The target is a dinitrogenase iron-molybdenum cofactor biosynthesis domain-containing protein from Thiomicrorhabdus, and the sequence below may be one domain of it. Its family is named for the assembly of nitrogenase's metal cofactor.

Target sequence: MKIAISSIDGKTICGDAGSCQGFLIYEISTNQTIHQTYIELSREQILKNLTTPISDIPDHPLTDINAFITQSIEKELQSRLESDDIKVVKTKDHEPLMALNQIELTCH

The binder is a 77-residue minibinder. Edits are applied to the best design so far, called the template here, and a variant becomes the new template only if it is predicted to bind better.

Starting binder sequence: MTKKELEEVLKAFINSVLEIEEEGDNSIVYKVKPGARERLEKAYNEAVEALKNEPGGKEELYRVKAIYDIVLLLLRQ

Modelled complex:
Amino acid sequence: MKIAISSIDGKTICGDAGSCQGFLIYEISTNQTIHQTYIELSREQILKNLTTPISDIPDHPLTDINAFITQSIEKELQSRLESDDIKVVKTKDHEPLMALNQIELTCH
Amino acid sequence: MTKKELEEVLKAFINSVLEIEEEGDNSIVYKVKPGARERLEKAYNEAVEALKNEPGGKEELYRVKAIYDIVLLLLRQ
């Protein structure tokens, strides 16, 4: 399972999903590991600048995510992500690990 | 306790249950440490007891609880 979290500073949940350049990527695997990566999008990769679904852009860093966590997202972008089967979670938490727990607890 | 001491309590808890398997410039892979299942409850309780009455330690306490839940999730995989 692969989860993207908008993060300007690489430490906390912050920024608007559509205009944010930075994201924490968490991958939880079945061998009791958690992978954390921080990535920065190019200007052309910023979500509000896309004219096609992310699924049509194989080199986009956010391709193949299962869930997206952010504090702020426009309804049009949220609908685009959900149309690609990406679960969108809007949170007031600033700690990425707490937001991850909310997704996993909801699924169990 | 000073802020540094509060952070050391959090760090000690993390180190008792997780290990870094791989680390890069922009990435970290954590794995559940051998023996963490047996240590988790004691280590968690010790960290909570050290932090729960410290007004300046709310952030560290919040993170201890979050990491405890993540470790439980990983152990149940």
């Amino acid at each position: 399972m692969k989860i993207a979290i908008s993060s300007i500073d690489g430490k906390t949940i912050c920024g608007d999903a559509g205009s944010c350049q930075g994201f924490l990527i968490y991958e939880i695997s079945t061998n009791q590991t958690i992978h954390q990566t921080y990535i920065e999008l190019s200007r052309e990769q910023i979500l509000k600048n896309l004219t096609t679904p992310i699924s049509d852009i194989p080199d986009h860093p956010l391709t193949d995510i299962n869930a997206f966590i952010t504090q702020s997202i426009e309804k049009e972008l949220q609908s685009r992500l959900e149309s690609d089967d990406i679960k969108v979670v809007k949170t007031k938490d600033h700690e990425p690990l707490m937001a991850l727990n909310q997704i996993e607890l909801t699924c169990h | 306790m000073t802020k540094k001491e509060l952070e050391e309590v959090l760090k000690a808890f993390i180190n008792s249950v997780l290990e870094i398997e791989e680390e890069g410039d922009n990435s970290i892979v954590y794995k559940v440490k051998p023996g963490a299942r047996e240590r988790l409850e004691k280590a968690y309780n010790e960290a909570v007891e050290a932090l729960k009455n410290e007004p300046g330690g709310k952030e560290e306490l919040y993170r201890v609880k979050a990491i405890y839940d993540i470790v439980l999730l990983l152990l149940r995989q």

Everything below is computed, not measured: the structures are models, and each verdict on binding is a prediction taken from how the model rates the interface.

The site has two main parts. One is the target's strand from about Q32 to Y38, an exposed edge with polar and nonpolar side chains. The other is a short helix carrying L97, M98, L100 and N101, with acidic E95 just before it and E104 just after.

The starting binder meets the first part with its strand 2. Backbone hydrogen bonds link the binder's N26, I28, Y30 and V32 to the target's Y38, Q36, I34 and Q32. Binder helix 3 covers the second part: Y62 and A66 rest on M98, I67 on L97, and I70 on L100 and N101, while R63 forms a salt bridge with E95. Near the end of that helix, L73 meets E104 and L74 reaches back to Q32 and T33.

## Variant 1: L74K

This edit swaps a nonpolar side chain for a long, positively charged one near the end of binder helix 3. In the template, L74 packs against the target's Q32 and T33.

From what the model says, L74K likely diminishes binding, and by a wide margin. The model can't settle on a placement for K74, so there are no new contacts to interpret. A plausible reason is that a charge is costly where a nonpolar side chain had been packed. The starting design remains the template.

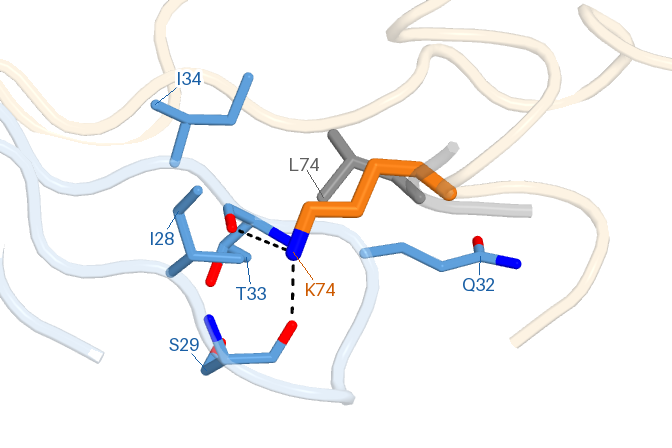
L74K, with the old side chain in gray, the new one in orange and the target's I28, S29, Q32, T33 and I34 in blue. Here and below, any dashes link polar atoms that lie close in one sampled model; some don't hold up in repeat predictions, and the text doesn't count them.

## Variant 2: L73I

One position earlier in helix 3, leucine becomes isoleucine, its isomer. L73 packs against the target's E104.

After L73I, the binder is predicted to hold on to the target about as tightly as the template does. I73 keeps E104 and adds the target's I28, which the binder's Q77 now reaches too. The two side chains are equally large and equally nonpolar, which probably explains the small effect. The template doesn't change.

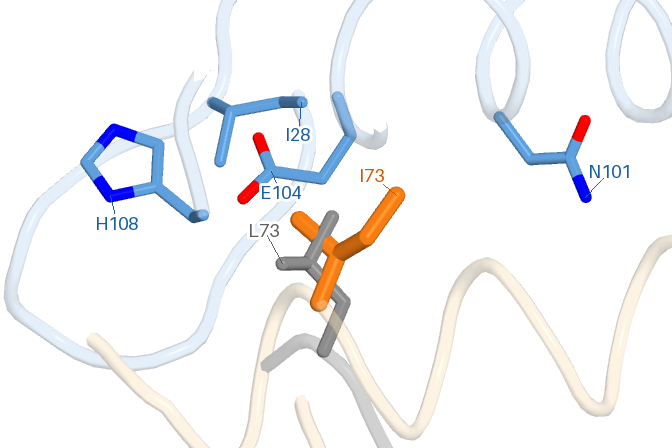
L73I beside the target's I28, N101, E104 and H108.

## Variant 3: S27L/I28T

Two neighbors in binder strand 2 change together: a small polar residue becomes nonpolar, and a nonpolar one becomes polar. S27 packs against the target's T37, while I28 shares a backbone hydrogen bond with Q36.

The predicted grip of the S27L/I28T variant on the target loosens. Neither new residue has a reliable modeled position, so the contacts can't say why. The pair may swap polarity in the wrong places, but nothing here separates the two edits. The template stays as it is.

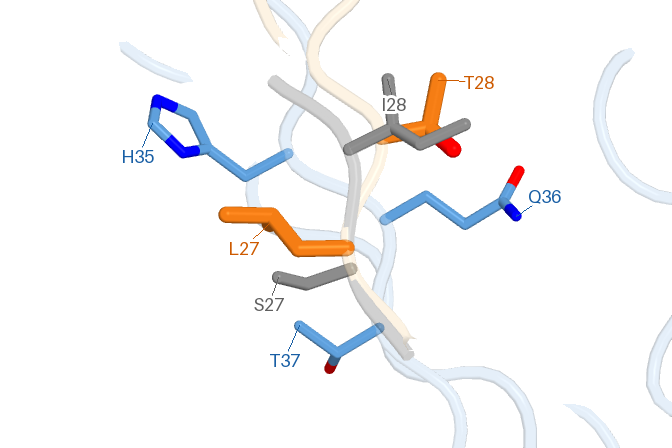
S27L and I28T on binder strand 2, facing the target's H35, Q36 and T37.

## Variant 4: V29T

Still in strand 2, valine gives way to threonine, which is similar in size but carries a hydroxyl. V29 packs against the target's T33 and H35.

The V29T change seems to help, according to the prediction. T29 now hydrogen-bonds to H35, and the backbone of the binder's N26 gains a hydrogen bond to T37, although L73 lets go of E104. The likely reason is the hydroxyl, which can hydrogen-bond where valine's side chain can't. V29T is carried forward into the new template.

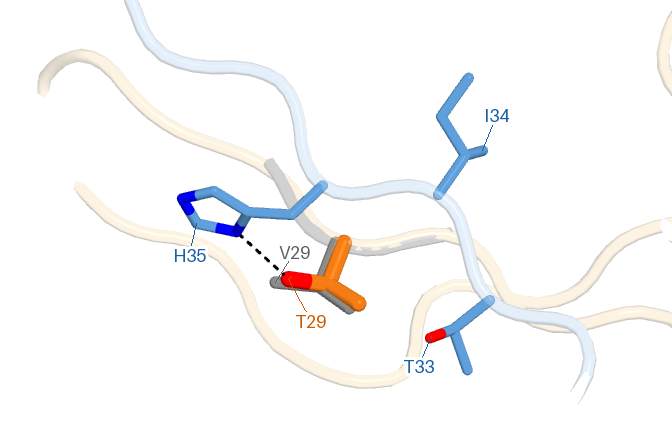
V29T with the target's T33, I34 and H35.

## Variant 5: N26R/E59Y

N26, in the loop before strand 2, becomes a long basic residue, and E59, in helix 3, becomes an aromatic one. N26 makes backbone hydrogen bonds to the target's T37 and Y38. E59 has no steady contact with the target.

Applied to the template, N26R/E59Y is predicted to be binding-neutral. R26 keeps both backbone bonds, packs against Y38 and adds a salt bridge with the target's E40. Y59 only grazes E95. The new salt bridge may simply add little, perhaps because an exposed charge pair also gives up contact with water. The V29T design remains the template.

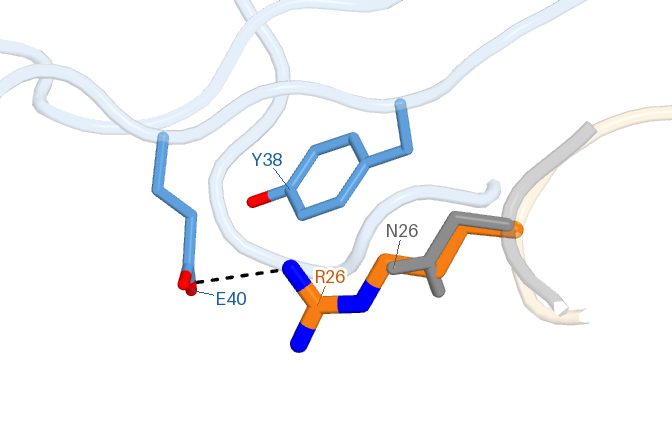
N26R near the target's Y38 and E40.

## Variant 6: T29F/L74R/L75M

Three edits arrive together. T29 hydrogen-bonds to the target's H35. L74 packs against Q32, T33 and I34. L75, next to it in helix 3, makes a backbone hydrogen bond to Q32.

From what the model says, T29F/L74R/L75M likely diminishes binding, and severely. F29 packs on H35 in place of the hydrogen bond, and M75 makes only slight contact with Q32. R74 looks busy: it packs on Q32, forms a salt bridge with E104 and hydrogen-bonds to the backbone of S29. Even so, it gives up T33 and I34, and a charged side chain may be a poor trade for nonpolar packing here. The three edits can't be told apart, and the template stands.

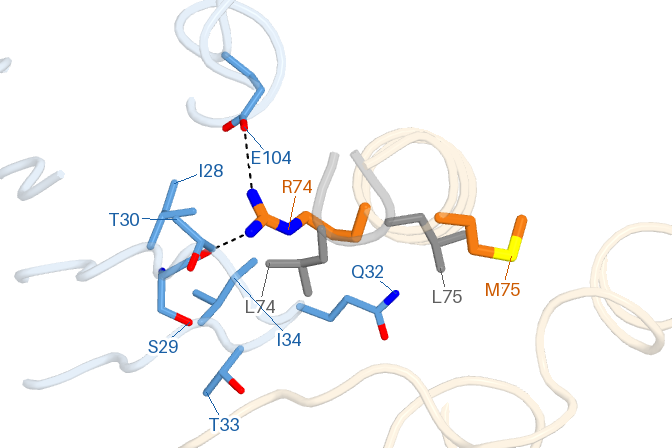
L74R and L75M with the target's I28, S29, T30, Q32, T33, I34 and E104.

## Variant 7: N26R/A66T

N26R returns, now paired with A66T in helix 3. N26 still makes its backbone bonds to T37 and Y38. A66 packs against the target's L97 and M98, and its backbone hydrogen-bonds to N101.

After N26R/A66T, the binder is predicted to hold on to the target more loosely than the template does. R26 keeps its backbone bonds and again pairs with E40. T66 touches only M98, while Y62 loses a hydrogen bond to D93 and I70 leaves L100. Those losses along the target's helix may outweigh the new salt bridge. The template is unchanged.

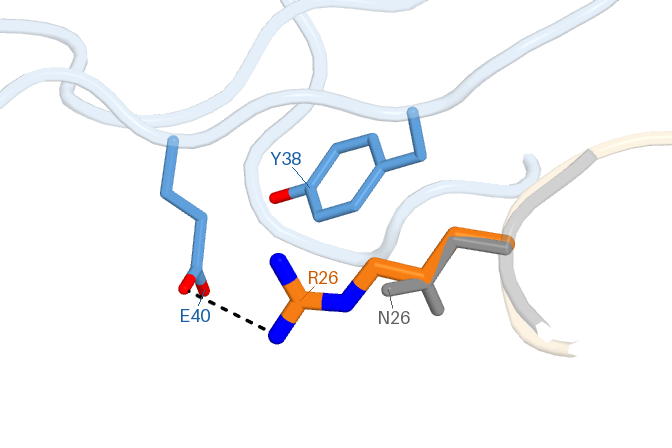
N26R near the target's Y38 and E40, in the variant that also carries A66T.

## Variant 8: A43V/A66T/L73Q

A66T comes back with two different partners. A43, in binder helix 2, has no steady contact with the target. A66 packs on L97 and M98 and hydrogen-bonds through its backbone to N101. L73 packs on I28 and L105.

The predicted grip of the A43V/A66T/L73Q variant on the target tightens. Q73's side chain hydrogen-bonds to the backbone of L105 and packs against the same residue. T66 sits on M98 and N101, Y30 reaches L97, and R63 and I67 both meet M98. Some strand contacts to T33 and T37 disappear. Q73's polar side chain may suit the exposed backbone at L105, but the credit can't be divided among the three edits. All three join the template.

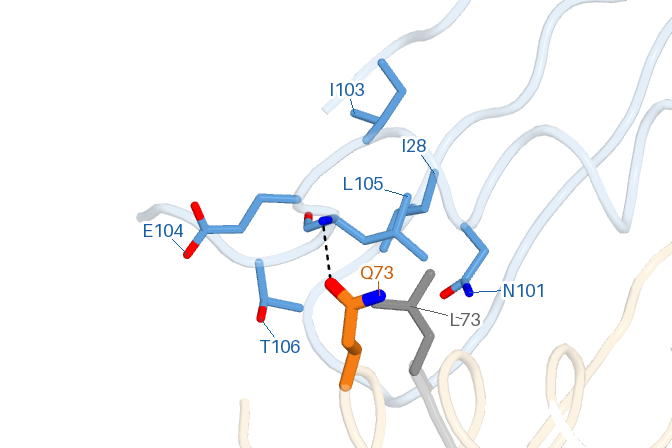
L73Q with the target's I28, N101, I103, E104, L105 and T106.

## Variant 9: I28M/Q73P/L75A

I28 pairs with Q36 through its backbone and packs against it. Q73 hydrogen-bonds to the backbone of L105 and packs there, and L75 brushes Q32. All three change here.

The I28M/Q73P/L75A change seems to hurt, with a large predicted loss. None of the new residues has a dependable placement. Proline is a natural suspect, since it fits poorly inside a helix, but the other two edits could contribute as well. The template stays put.

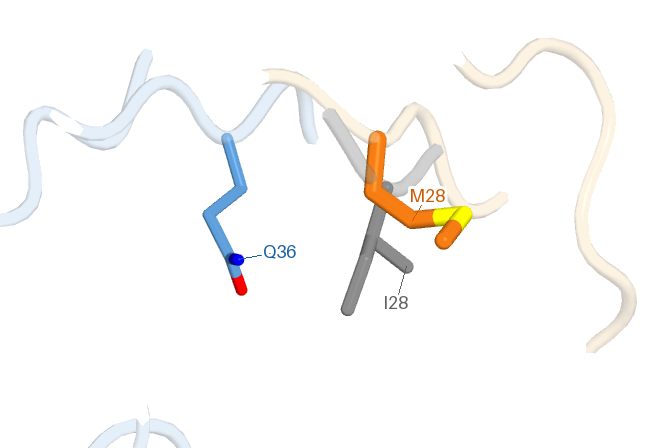
I28M beside the target's Q36.

## Variant 10: N26Y/K31V/L74V

N26 shares a backbone hydrogen bond with Y38. K31, in strand 2, lightly touches the target's N31, Q32 and T33. L74 packs on Q32 and I34.

Applied to the template, N26Y/K31V/L74V is predicted to disfavor binding strongly. Yet Y26 keeps the backbone bond, V31 packs on T33, and V74 still covers Q32 and I34. Y30 loses L97, and Q77's side chain trades a hydrogen bond to the backbone of S29 for one to that of L105. These shifts don't account for so large a drop, though valine's smaller size at position 74 may fill the space less well. The template is kept.

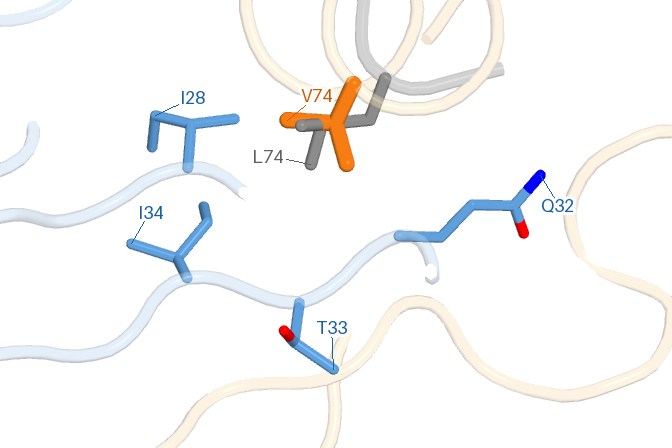
L74V with the target's I28, Q32, T33 and I34.

## Variant 11: N26V/Q73H/L74K

This set changes the loop residue N26, which bonds to Y38 through its backbone, along with Q73 on L105 and L74 on Q32 and I34.

From what the model says, N26V/Q73H/L74K likely diminishes binding by a large margin. The model finds no trustworthy position for any of the three new residues. L74K was predicted to do similar damage alone in the starting design, so its charge may well be part of the problem here. The template carries on unaltered.

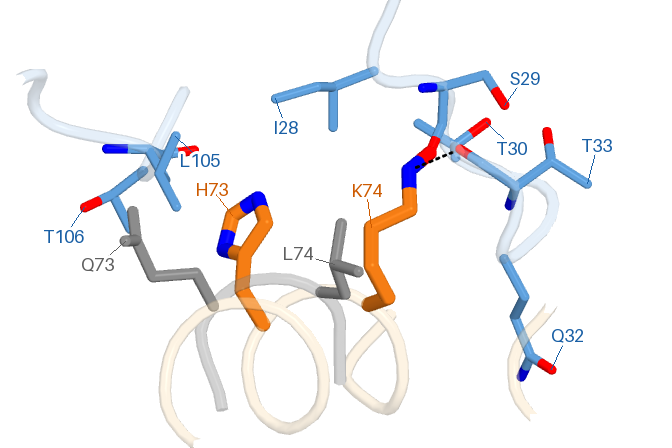
Q73H and L74K with the target's I28, S29, T30, Q32, T33, L105 and T106.

## Variant 12: Y30F/D69R/L74F

Y30 pairs with I34 through its backbone and packs on I34 and L97. D69, in helix 3, hydrogen-bonds to N101. L74 again covers Q32 and I34.

After Y30F/D69R/L74F, the binder is predicted to hold on far more loosely than the template does. F74 spreads over I28, Q32, T33 and I34, and its backbone bonds to Q32. Elsewhere, F30 loses L97, R69 hardly meets N101, I67 leaves L97 and M98, and I70 leaves N101. One reading is that the bulkier F74 gains strand contact at the expense of the helix, though the edits overlap. The template holds.

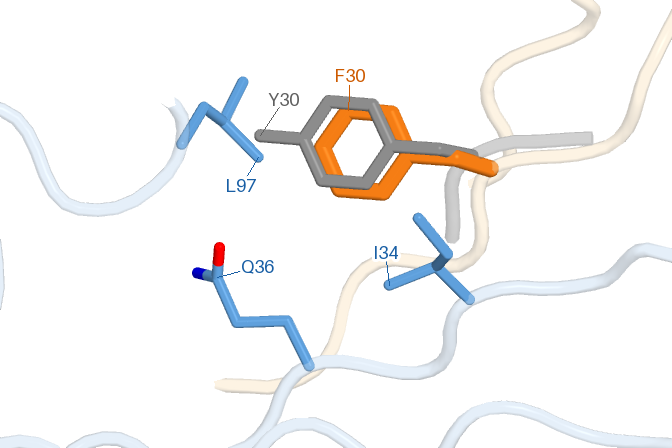
Y30F with the target's I34, Q36 and L97.

## Variant 13: L10F/S27E

L10, in binder helix 1, has no steady contact with the target. S27, in strand 2, hydrogen-bonds to H35. The first becomes aromatic and the second acidic.

The predicted grip of the L10F/S27E variant on the target tightens. F10 now packs against M98, bringing helix 1 into the interface. E27 keeps the hydrogen bond to H35 and also packs on H35 and T37, while T29 loses its own bond to H35. Both new side chains are larger and reach more of the target, which may be why the pair works. Neither edit is tested alone. Both are carried forward.

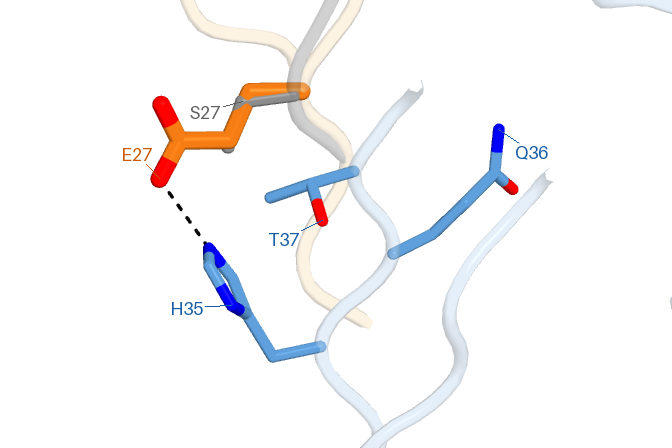
S27E facing the target's H35, Q36 and T37.

## Variant 14: N26R/E38K/D69N

N26 packs on Y38, E38 in helix 2 has no steady contact with the target, and D69 hydrogen-bonds to N101.

The N26R/E38K/D69N change seems to do nothing to predicted binding. R26 shares a backbone hydrogen bond with Y38, K38 stays clear of the target, and N69 only skims N101. Most of this change is at the margins, which fits the flat result, although the weakened contact at N101 might have been expected to cost something. The template remains in place.

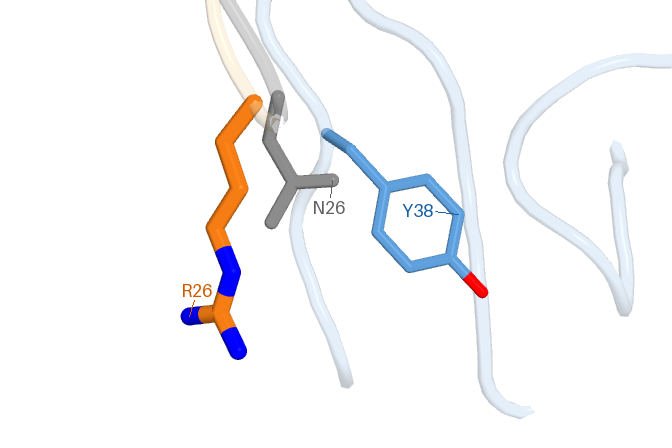
N26R next to the target's Y38.

## Variant 15: L74F

Here L74F is tried alone. L74 packs on Q32 and I34.

Applied to the template, L74F is predicted to disfavor binding, again by a wide margin. F74 has no dependable modeled pose. Since phenylalanine is nonpolar too, polarity can't be the objection; its larger, aromatic ring may not fit the space leucine fills. The template stays the same.

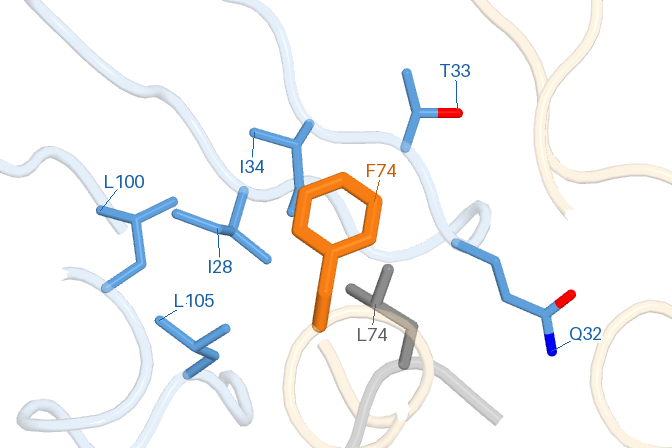
L74F laid onto the earlier design's pose, with the target's I28, Q32, T33, I34, L100 and L105.

## Variant 16: Q73Y

Q73's side chain hydrogen-bonds to the backbone of L105 and packs against that residue. Tyrosine is larger and aromatic, but still has a polar group.

From what the model says, Q73Y likely diminishes binding. Y73 packs on I28 and L105 without the hydrogen bond, and Q77 loses its own to the backbone of S29. The extra bulk probably doesn't make up for those polar contacts. The template is not replaced.

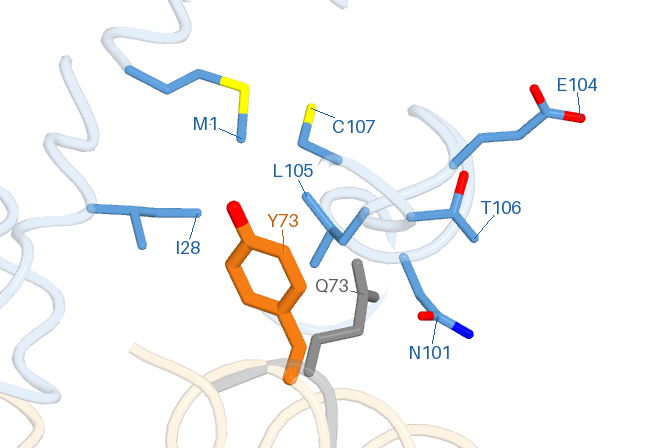
Q73Y with the target's M1, I28, N101, E104, L105, T106 and C107.

## The final design

The best design overall is the L10F/S27E variant, which also carries V29T, A43V, A66T and L73Q. It is predicted to bind far better than the starting design.

Final binder sequence: MTKKELEEVFKAFINSVLEIEEEGDNEITYKVKPGARERLEKVYNEAVEALKNEPGGKEELYRVKTIYDIVLQLLRQ

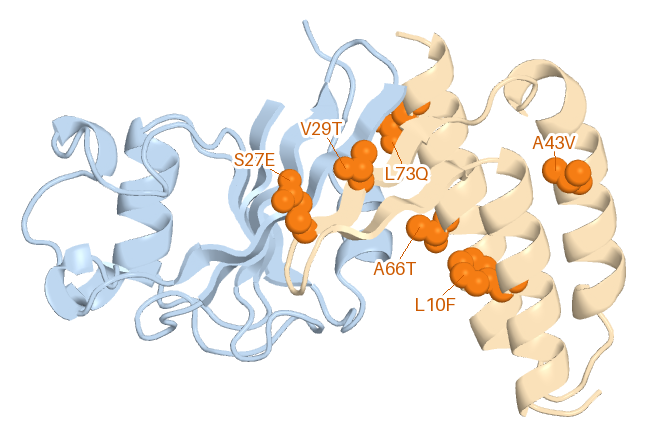
The whole final complex, with the target in pale blue, the binder in pale orange and the side chains that differ from the start as orange spheres.

## What this target wants from a binder

The predictions favor a binder that pairs a strand with the target's Q32–Y38 edge and lays a helix over L97, M98 and N101.

On the strand, position 29 favors a small hydroxyl residue: V29T is the clearest single gain. Position 27 seems to suit a polar or acidic side chain near H35 and T37, though glutamate is tested only alongside L10F. Keeping I28 and Y30 looks prudent, since every set that changes them loses, but neither is tested alone.

On helix 3, L74 is the most sensitive position. Lysine and phenylalanine each fail there alone, and arginine and valine appear only in losing sets, so both charge and altered size look risky. Position 73 tolerates isoleucine in the starting design and later favors glutamine, which can bond to the backbone of L105. Tyrosine is worse there, and proline is best avoided in the helix.

Around M98, nonpolar contact from I67 and F10 looks useful, with R63 pairing with E95. Threonine at 66 depends on its partners, appearing in one losing set and one winning one. At the edge, arginine at 26 brings no predicted gain in any combination, even when it forms a salt bridge with E40. New contacts alone are a poor guide here; the predictions favor those that leave L74 and the helix packing intact.